Scientist: The target is the UPF0225 protein ZRA01_26760 from Pseudomonadota, possibly just one domain of it. Its site spans helices, strands and loops, and our starting design is a 66-residue minibinder.

Target sequence: MDTAYTQLLPPARLPDQNERPALSDAAMPQACPCGKPADYAACCGRYIDGGAPAPDAEALMRSRYTAFTLGREAYLLATWHPDYRPAELGLAEDSQTRWLGLQVRRHERVDETHAVVEFVARYKVGGRAHRLHETSRFLRVDGRWLYVDGDIHPA

Starting binder: HVIGFFQYEAAKALKRKLKRLMKFLEENGYENFEEARELYEKMKEELKIAKEQIEKFEKATGVKDQ

Computed backbone of the complex, before any changes:
């Protein structure tokens, strides 16, 4: 009973799945997509897969970037402040983006319950590179940091 | 004001959902039911707002929706 999904996952009937030791970033030891010099499992994976709450807004922002690169929609929704949370993101329908990197430029704890994180993310869509420069806002509710919204910096 | 990236993704998802729901209502005679007419008009307003947010983000960033 407790192992129903882990024991009943039969995707291995296709040849493209039988030897994919390097095809899933989440399944192999590799650098965390957020740019920290740590393996995913010891970095953002602690929050996305392990259930630990992010200790601050920077860690939350990094984990949300990583979750987005991995298509982890449930994590993105769960870490969104409920008053601002959308019903869905539809990430499975938007798979053309290739993320190139994240740089956190500033993390400011405004007070005990408010924080901002300024970052630059780079990605490609259709062979064209783009740069996102954003300041995101976060609130701490019941001991957990949650994403609220953000503003794009022009140019 | 240009919304952030996660808000942009949310606006795109909302736009797709509203378009599906409004089409369903159109195909099922929404004009014959008071509550359905009210819902349709609210969806139309929300769709307009979502489209404007998407357009501003895409112009400011160069991102293009597929």
């Amino acid at each position: 009973m407790d192992t129903a999904y882990t024991q009943l996952l039969p995707p291995a009937r296709l040849p493209d799945q039988n030897e994919r030791p390097a095809l899933s970033d989440a399944a192999m030891p590799q650098a965390c997509p957020c740019g920290k010099p740590a393996d995913y499992a010891a970095c953002c994976g602690r929050y996305i897969d392990g259930g630990a709450p992010a200790p601050d807004a920077e860690a939350l922002m990094r984990s949300r970037y990583t979750a987005f690169t991995l298509g982890r929609e449930a994590y993105l929704l769960a870490t969104w402040h409920p008053d601002y949370r959308p019903a869905e993101l539809g990430l499975a329908e938007d798979s053309q983006t290739r993320w190139l990197g994240l740089q956190v430029r500033r993390h400011e704890r405004v007070d005990e319950t408010h924080a901002v994180v300024e970052f630059v993310a780079r990605y490609k869509v259709g062979g064209r590179a783009h740069r996102l420069h954003e300041t995101s806002r976060f609130l701490r509710v019941d001991g957990r940091w949650l994403y609220v919204d953000g503003d794009i910096h022009p140019a | 004001h240009v919304i952030g990236f996660f808000q942009y993704e949310a606006a795109k998802a909302l736009k797709r959902k509203l378009k599906r729901l409004m089409k369903f209502l159109e195909e099922n005679g929404y004009e014959n039911f008071e509550e359905a007419r009210e819902l349709y008009e609210k969806m139309k307003e929300e769709l307009k707002i979502a489209k404007e947010q998407i357009e501003k983000f895409e112009k400011a960033t160069g991102v293009k929706d597929q």

How do they meet?

Colleague: The structures are models, and every effect on binding is an estimate that no experiment has checked. In the binder's opening loop, Val2 and Gly4 form backbone hydrogen bonds with target Ile152 and Gly150. Its first helix sets Phe5 and Phe6 against largely hydrophobic target residues, while its second brings Phe57 to target Leu132 and Ile152.

Scientist: The first round changes the binder by p.Gly4Tyr/p.Ala10Tyr. What happens?

Colleague: Predicted affinity falls sharply. Binder Gly4 originally bonds to target Gly150, and binder Ala10 rests against target Pro86. The variant has no reliable placement. Both spots may be too tight for a ring, though their effects cannot be separated.

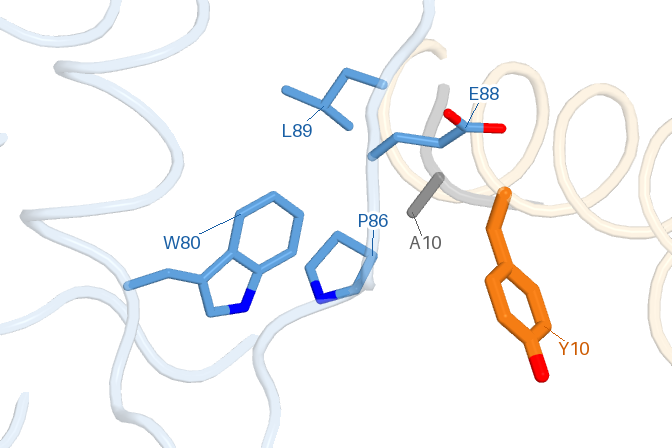
Binder p.Ala10Tyr is overlaid on the earlier pose, with the old side chain gray, the new one orange, and target Trp80, Pro86, Glu88 and Leu89 blue. Each close-up shows one of several predicted models, with close polar atoms joined by dashes; the text goes by what most predictions agree on, which may be fewer bonds.

Scientist: What about p.Gln7Lys/p.Phe57Ile?

Colleague: That is expected to be a much weaker binder, with an uncertain position. Binder Gln7, in the first helix, lies against target Asp149 and hydrogen-bonds to the target's Gly150 backbone. Lysine may not reproduce that amide's geometry, and isoleucine offers less hydrophobic surface than binder Phe57.

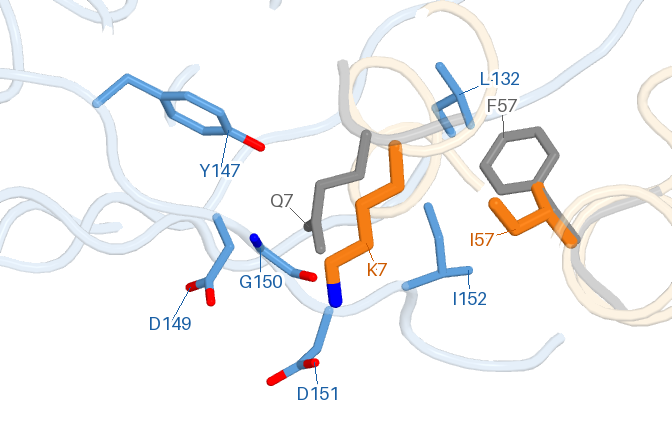
Binder p.Gln7Lys/p.Phe57Ile is overlaid on the earlier pose near target Leu132, Asp149, Gly150 and Ile152.

Scientist: And p.Phe5Ile/p.Ala13Leu?

Colleague: Predicted binding is greatly reduced, and no dependable complex emerges. In the starting helix, Phe5 contacts target Phe68, Trp99 and Leu132, while binder Ala13 meets target Glu88 and Leu89. Lost aromatic packing, crowding by leucine, or both could be responsible.

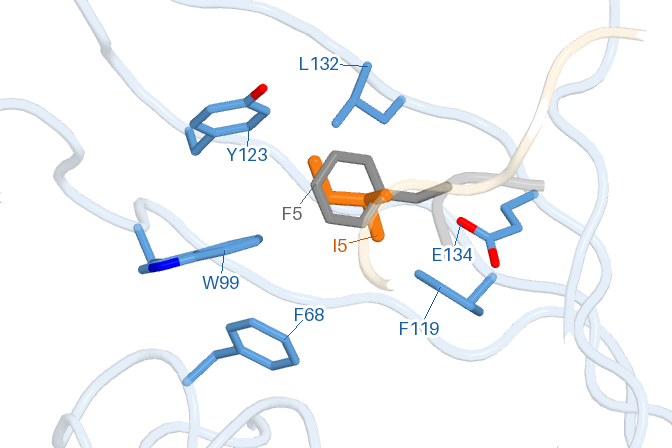
Binder p.Phe5Ile appears with target Phe68, Trp99 and Leu132.

Scientist: Suppose the pair is p.Val2Glu/p.Phe5Ile.

Colleague: This too is predicted to impair binding severely, leaving the new contacts unknown. Besides removing the same ring, it puts a charge where binder Val2 touches target Ile152, plausibly a poor match for that nonpolar side chain.

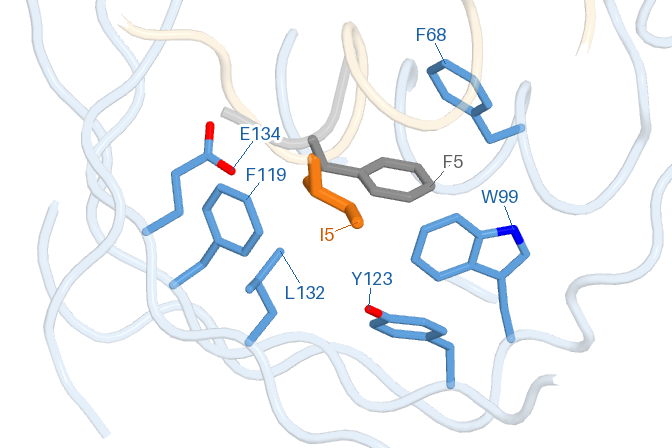
Binder p.Phe5Ile is shown among target Phe68, Trp99, Tyr123 and Glu134.

Scientist: How does p.Gln7Trp/p.Phe57Val fare?

Colleague: Predicted affinity drops steeply, and the binder cannot be placed with confidence. Tryptophan may be too bulky for glutamine's polar niche beside target Asp149, while valine may be too short to span target Leu132 and Ile152.

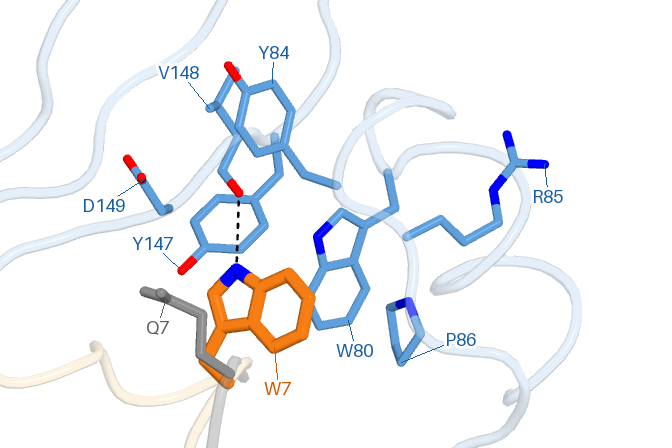
Binder p.Gln7Trp is drawn with target Trp80, Pro86, Tyr147 and Asp149.

Scientist: Next comes p.Gly4Trp/p.Arg16Lys.

Colleague: A far weaker binder is expected, with no trustworthy arrangement. Tryptophan could obstruct the backbone's approach to target Gly150. Binder Arg16, in the first helix, forms a salt bridge with target Glu93; lysine keeps the charge but has less reach.

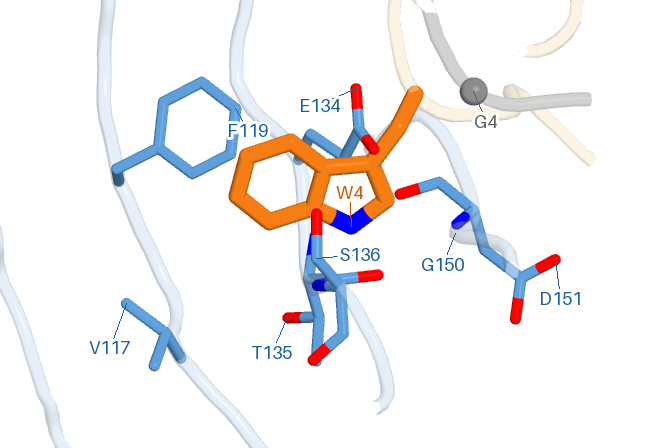
Binder p.Gly4Trp is laid onto the earlier pose beside target Phe119, Glu134 and Gly150.

Scientist: What does p.Ala13Leu/p.Phe57Arg do?

Colleague: It is predicted to impair binding heavily. With the pose unresolved, I can only infer that leucine crowds the target loop at Glu88 and Leu89, or that charged arginine suits target Leu132 and Ile152 poorly. The starting design remains the running best.

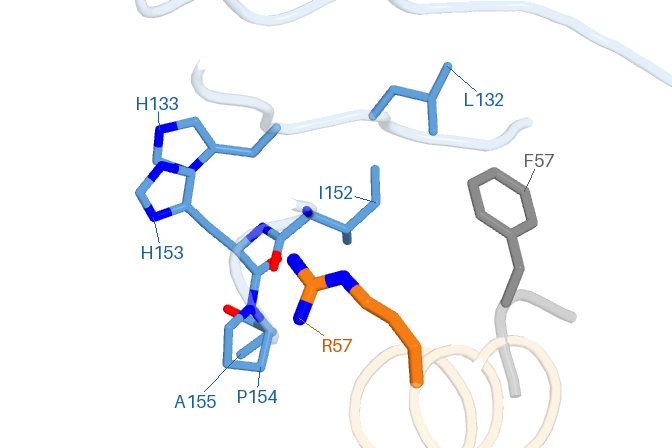
Binder p.Phe57Arg is superimposed on the earlier pose near target Leu132, Ile152 and Pro154.

Scientist: And p.His1Gln/p.Glu9Met?

Colleague: Predicted binding is improved, making this the running best. Binder Gln1 only grazes target Asp151, losing histidine's hydrogen bond. In the first helix, Met9 keeps glutamate's contact with target Phe68 and adds target Asp94. A flexible, uncharged side chain may fit better between a ring and an acid, though either replacement could supply the gain. Binder Arg16 also gains packing against target Glu93, while binder Phe6 loses target Met61.

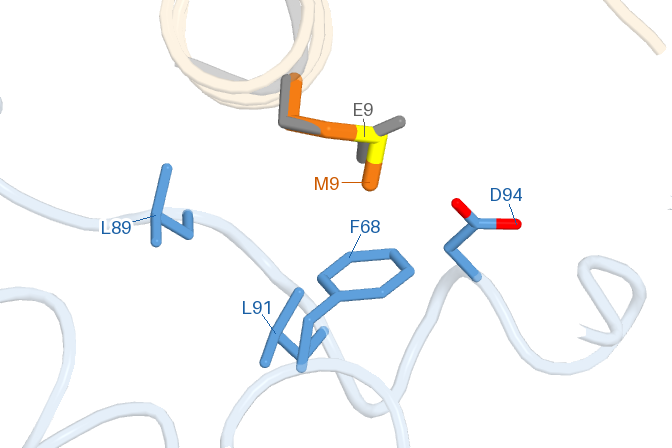
Binder p.Glu9Met appears with target Phe68, Leu89, Leu91 and Asp94.

Scientist: Carrying those forward, what about p.Lys42Leu/p.Glu52Lys?

Colleague: Predicted affinity falls. Both positions lie in the binder's second helix and make no lasting contact with the target before or after, so the contacts do not explain it.

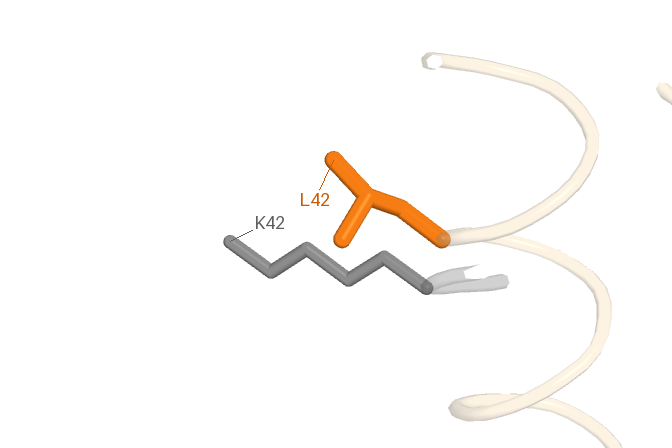
Binder p.Lys42Leu is shown with no target residue near enough to draw.

Scientist: Then p.Ile3Pro/p.Glu52Lys?

Colleague: Predicted binding is essentially unchanged, so neither is kept. Binder loop residue 3 just brushes target Gly150 and Ile152 in either form, and binder Lys52 stays unengaged. This hints that p.Lys42Leu causes the previous round's loss, without isolating it.

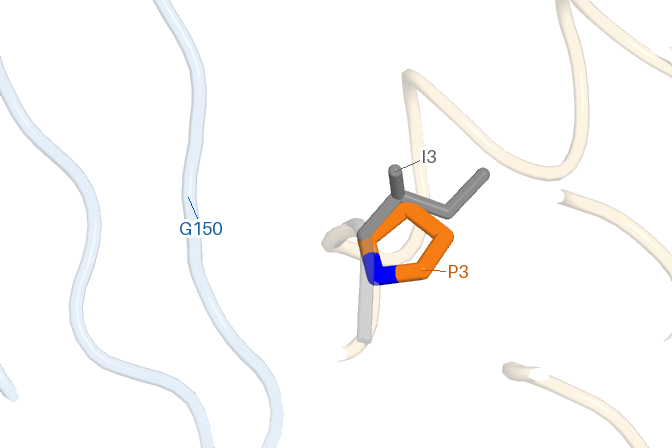
Binder p.Ile3Pro is drawn beside target Gly150.

Scientist: What follows from p.Phe5Trp/p.Ala10Leu?

Colleague: Predicted binding is much reduced, with no convincing placement. Both replacements stay hydrophobic but add volume, perhaps more than the spaces beside target Trp99 and Pro86 allow.

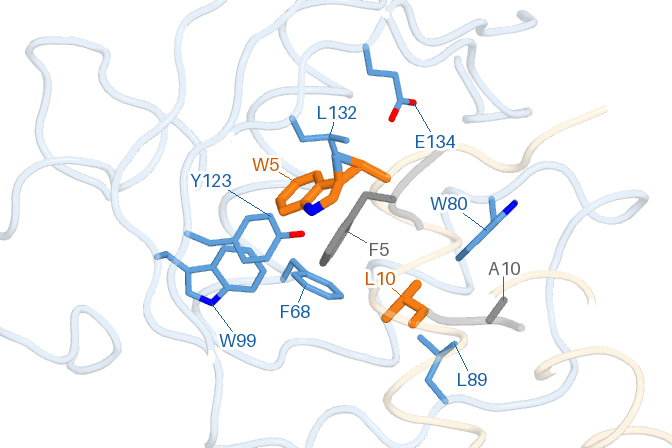
Binder p.Phe5Trp/p.Ala10Leu is shown with target Phe68, Trp80, Leu89 and Trp99.

Scientist: How about p.Ile3Gln/p.Phe57Met?

Colleague: That should be a far weaker binder by prediction, and its orientation is unclear. Binder Ile3 hardly engages the target, so I suspect methionine cannot stand in for the flat ring against target Leu132 and Ile152. An effect of glutamine on the loop remains possible.

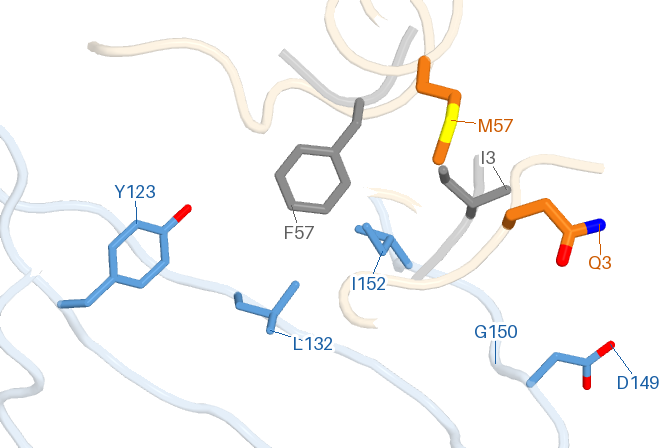
Binder p.Ile3Gln/p.Phe57Met appears near target Leu132, Gly150 and Ile152.

Scientist: And p.Gly4Ser/p.Ala10Gly?

Colleague: Predicted affinity falls a long way. Binder Ser4 hydrogen-bonds to target Tyr147 and touches target Gly150, but glycine's backbone bond is gone, as is the one between binder Val2 and target Ile152. Binder Gly10 merely skims target Pro86, Glu88 and Leu89, and binder Phe6 loses target Arg64 and Leu76. The new bond apparently cannot repay the lost backbone pairing and packing, and glycine may also loosen the helix.

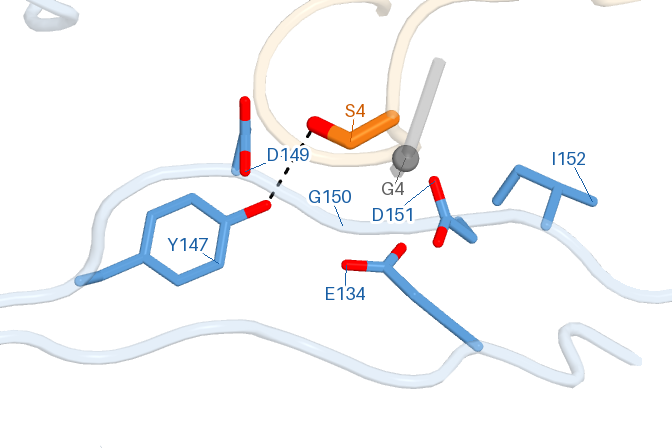
Binder p.Gly4Ser is drawn with target Tyr147, Gly150 and Ile152.

Scientist: What is the result of p.Met9Ser/p.Phe57Pro?

Colleague: The pair is predicted to impair binding greatly, and yields no credible complex. Serine probably lacks methionine's reach toward target Phe68 and Asp94. Proline removes the ring facing target Leu132 and may distort the binder's second helix.

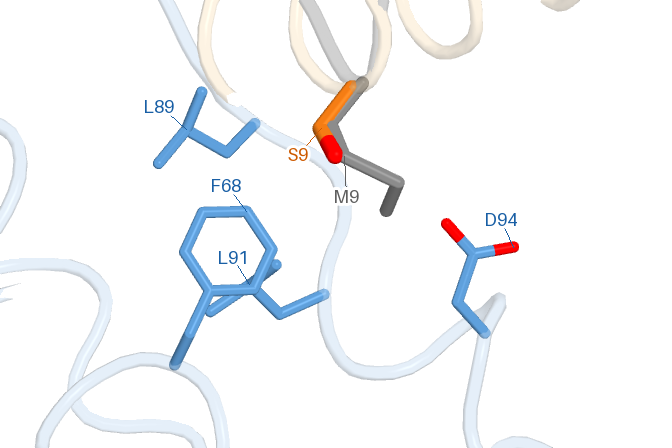
Binder p.Met9Ser appears with target Phe68, Leu91 and Asp94.

Scientist: This round has p.Phe5Tyr/p.Lys17Gly.

Colleague: Predicted binding stays about level, and the running best stands. Binder Tyr5 retains phenylalanine's contacts with target Phe68, Trp99, Leu132 and Glu134, adding a hydrogen bond to target Asp94. Binder Met9 also reaches target Leu91. Farther along that helix, Gly17 gives up lysine's faint contact with target Glu88. The effects could be small or could cancel.

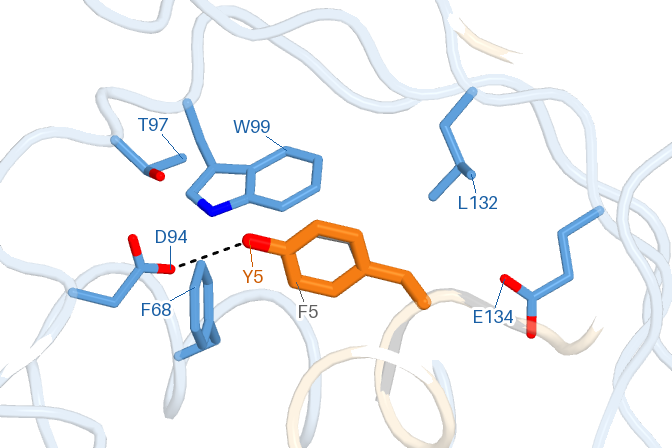
Binder p.Phe5Tyr is shown among target Phe68, Asp94, Trp99 and Leu132.

Scientist: What about p.Gly4Tyr/p.Arg20His?

Colleague: Predicted binding is sharply reduced, with no settled pose. Binder Arg20, in the first helix, only brushes target Glu93, so bulk disrupting the backbone bond to target Gly150 seems the likelier cause. That fits the other replacements of binder Gly4.

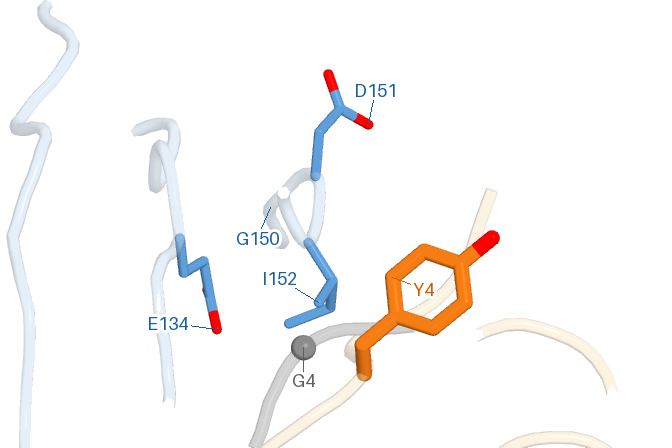
Binder p.Gly4Tyr is drawn near target Glu134, Gly150, Asp151 and Ile152.

Scientist: And p.Phe6Ser/p.Lys17Arg?

Colleague: Predicted affinity rises, and both replacements join the running best. Binder Ser6 still contacts target Phe68, Trp80 and Tyr147; it loses target Leu76 but exchanges packing against target Arg64 for a hydrogen bond. Binder Arg17 turns a glancing contact with target Glu88 into a salt bridge, while binder Val63 loses target Tyr123. The new polar interactions may outweigh the lost packing, but neither replacement can take sole credit.

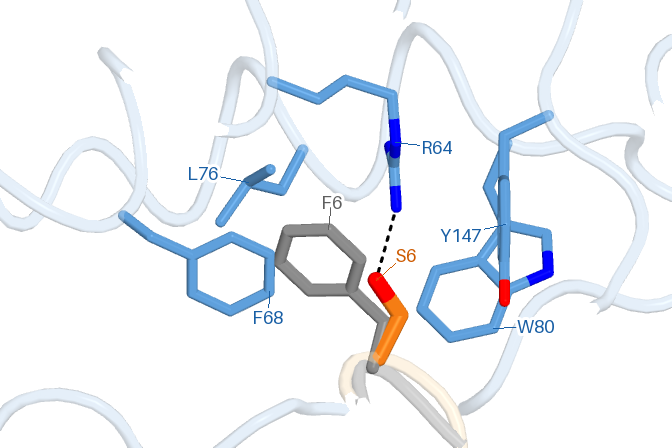
Binder p.Phe6Ser appears with target Arg64, Phe68, Leu76, Trp80 and Tyr147.

Scientist: Which design is best overall?

Colleague: The one carrying p.His1Gln/p.Phe6Ser/p.Glu9Met/p.Lys17Arg. It is expected to be a much stronger binder than the start, and its interface is modeled with confidence.

Final binder: QVIGFSQYMAAKALKRRLKRLMKFLEENGYENFEEARELYEKMKEELKIAKEQIEKFEKATGVKDQ

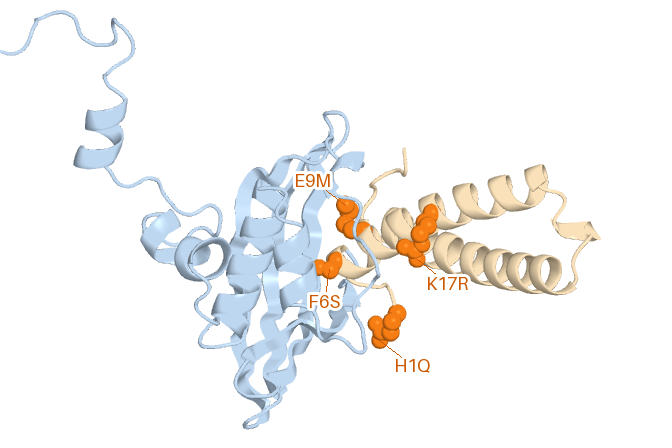
The whole final complex shows the target in pale blue and the binder in pale orange, with side chains that differ from the start as orange spheres.

Scientist: So what does this target want from a binder?

Colleague: The predictions favor an opening loop whose Val2 and Gly4 pair with the target backbone at Ile152 and Gly150. They favor a single aromatic ring at binder position 5, phenylalanine at 57, glutamine's amide at 7, and compact alanines at 10 and 13.

They also favor binder Ser6 offering a hydroxyl to target Arg64, and uncharged binder Met9 beside target Asp94. In the final model, the binder's positive Lys12, Arg16 and Arg17 form salt bridges with target Asp94, Glu93 and Glu88, respectively.

They argue against any side chain at binder position 4, bulk at 10 or 13, glycine at 10, isoleucine or tryptophan at 5, and losing the ring at 57. Because the replacements all come in pairs, each preference at a single position remains an inference.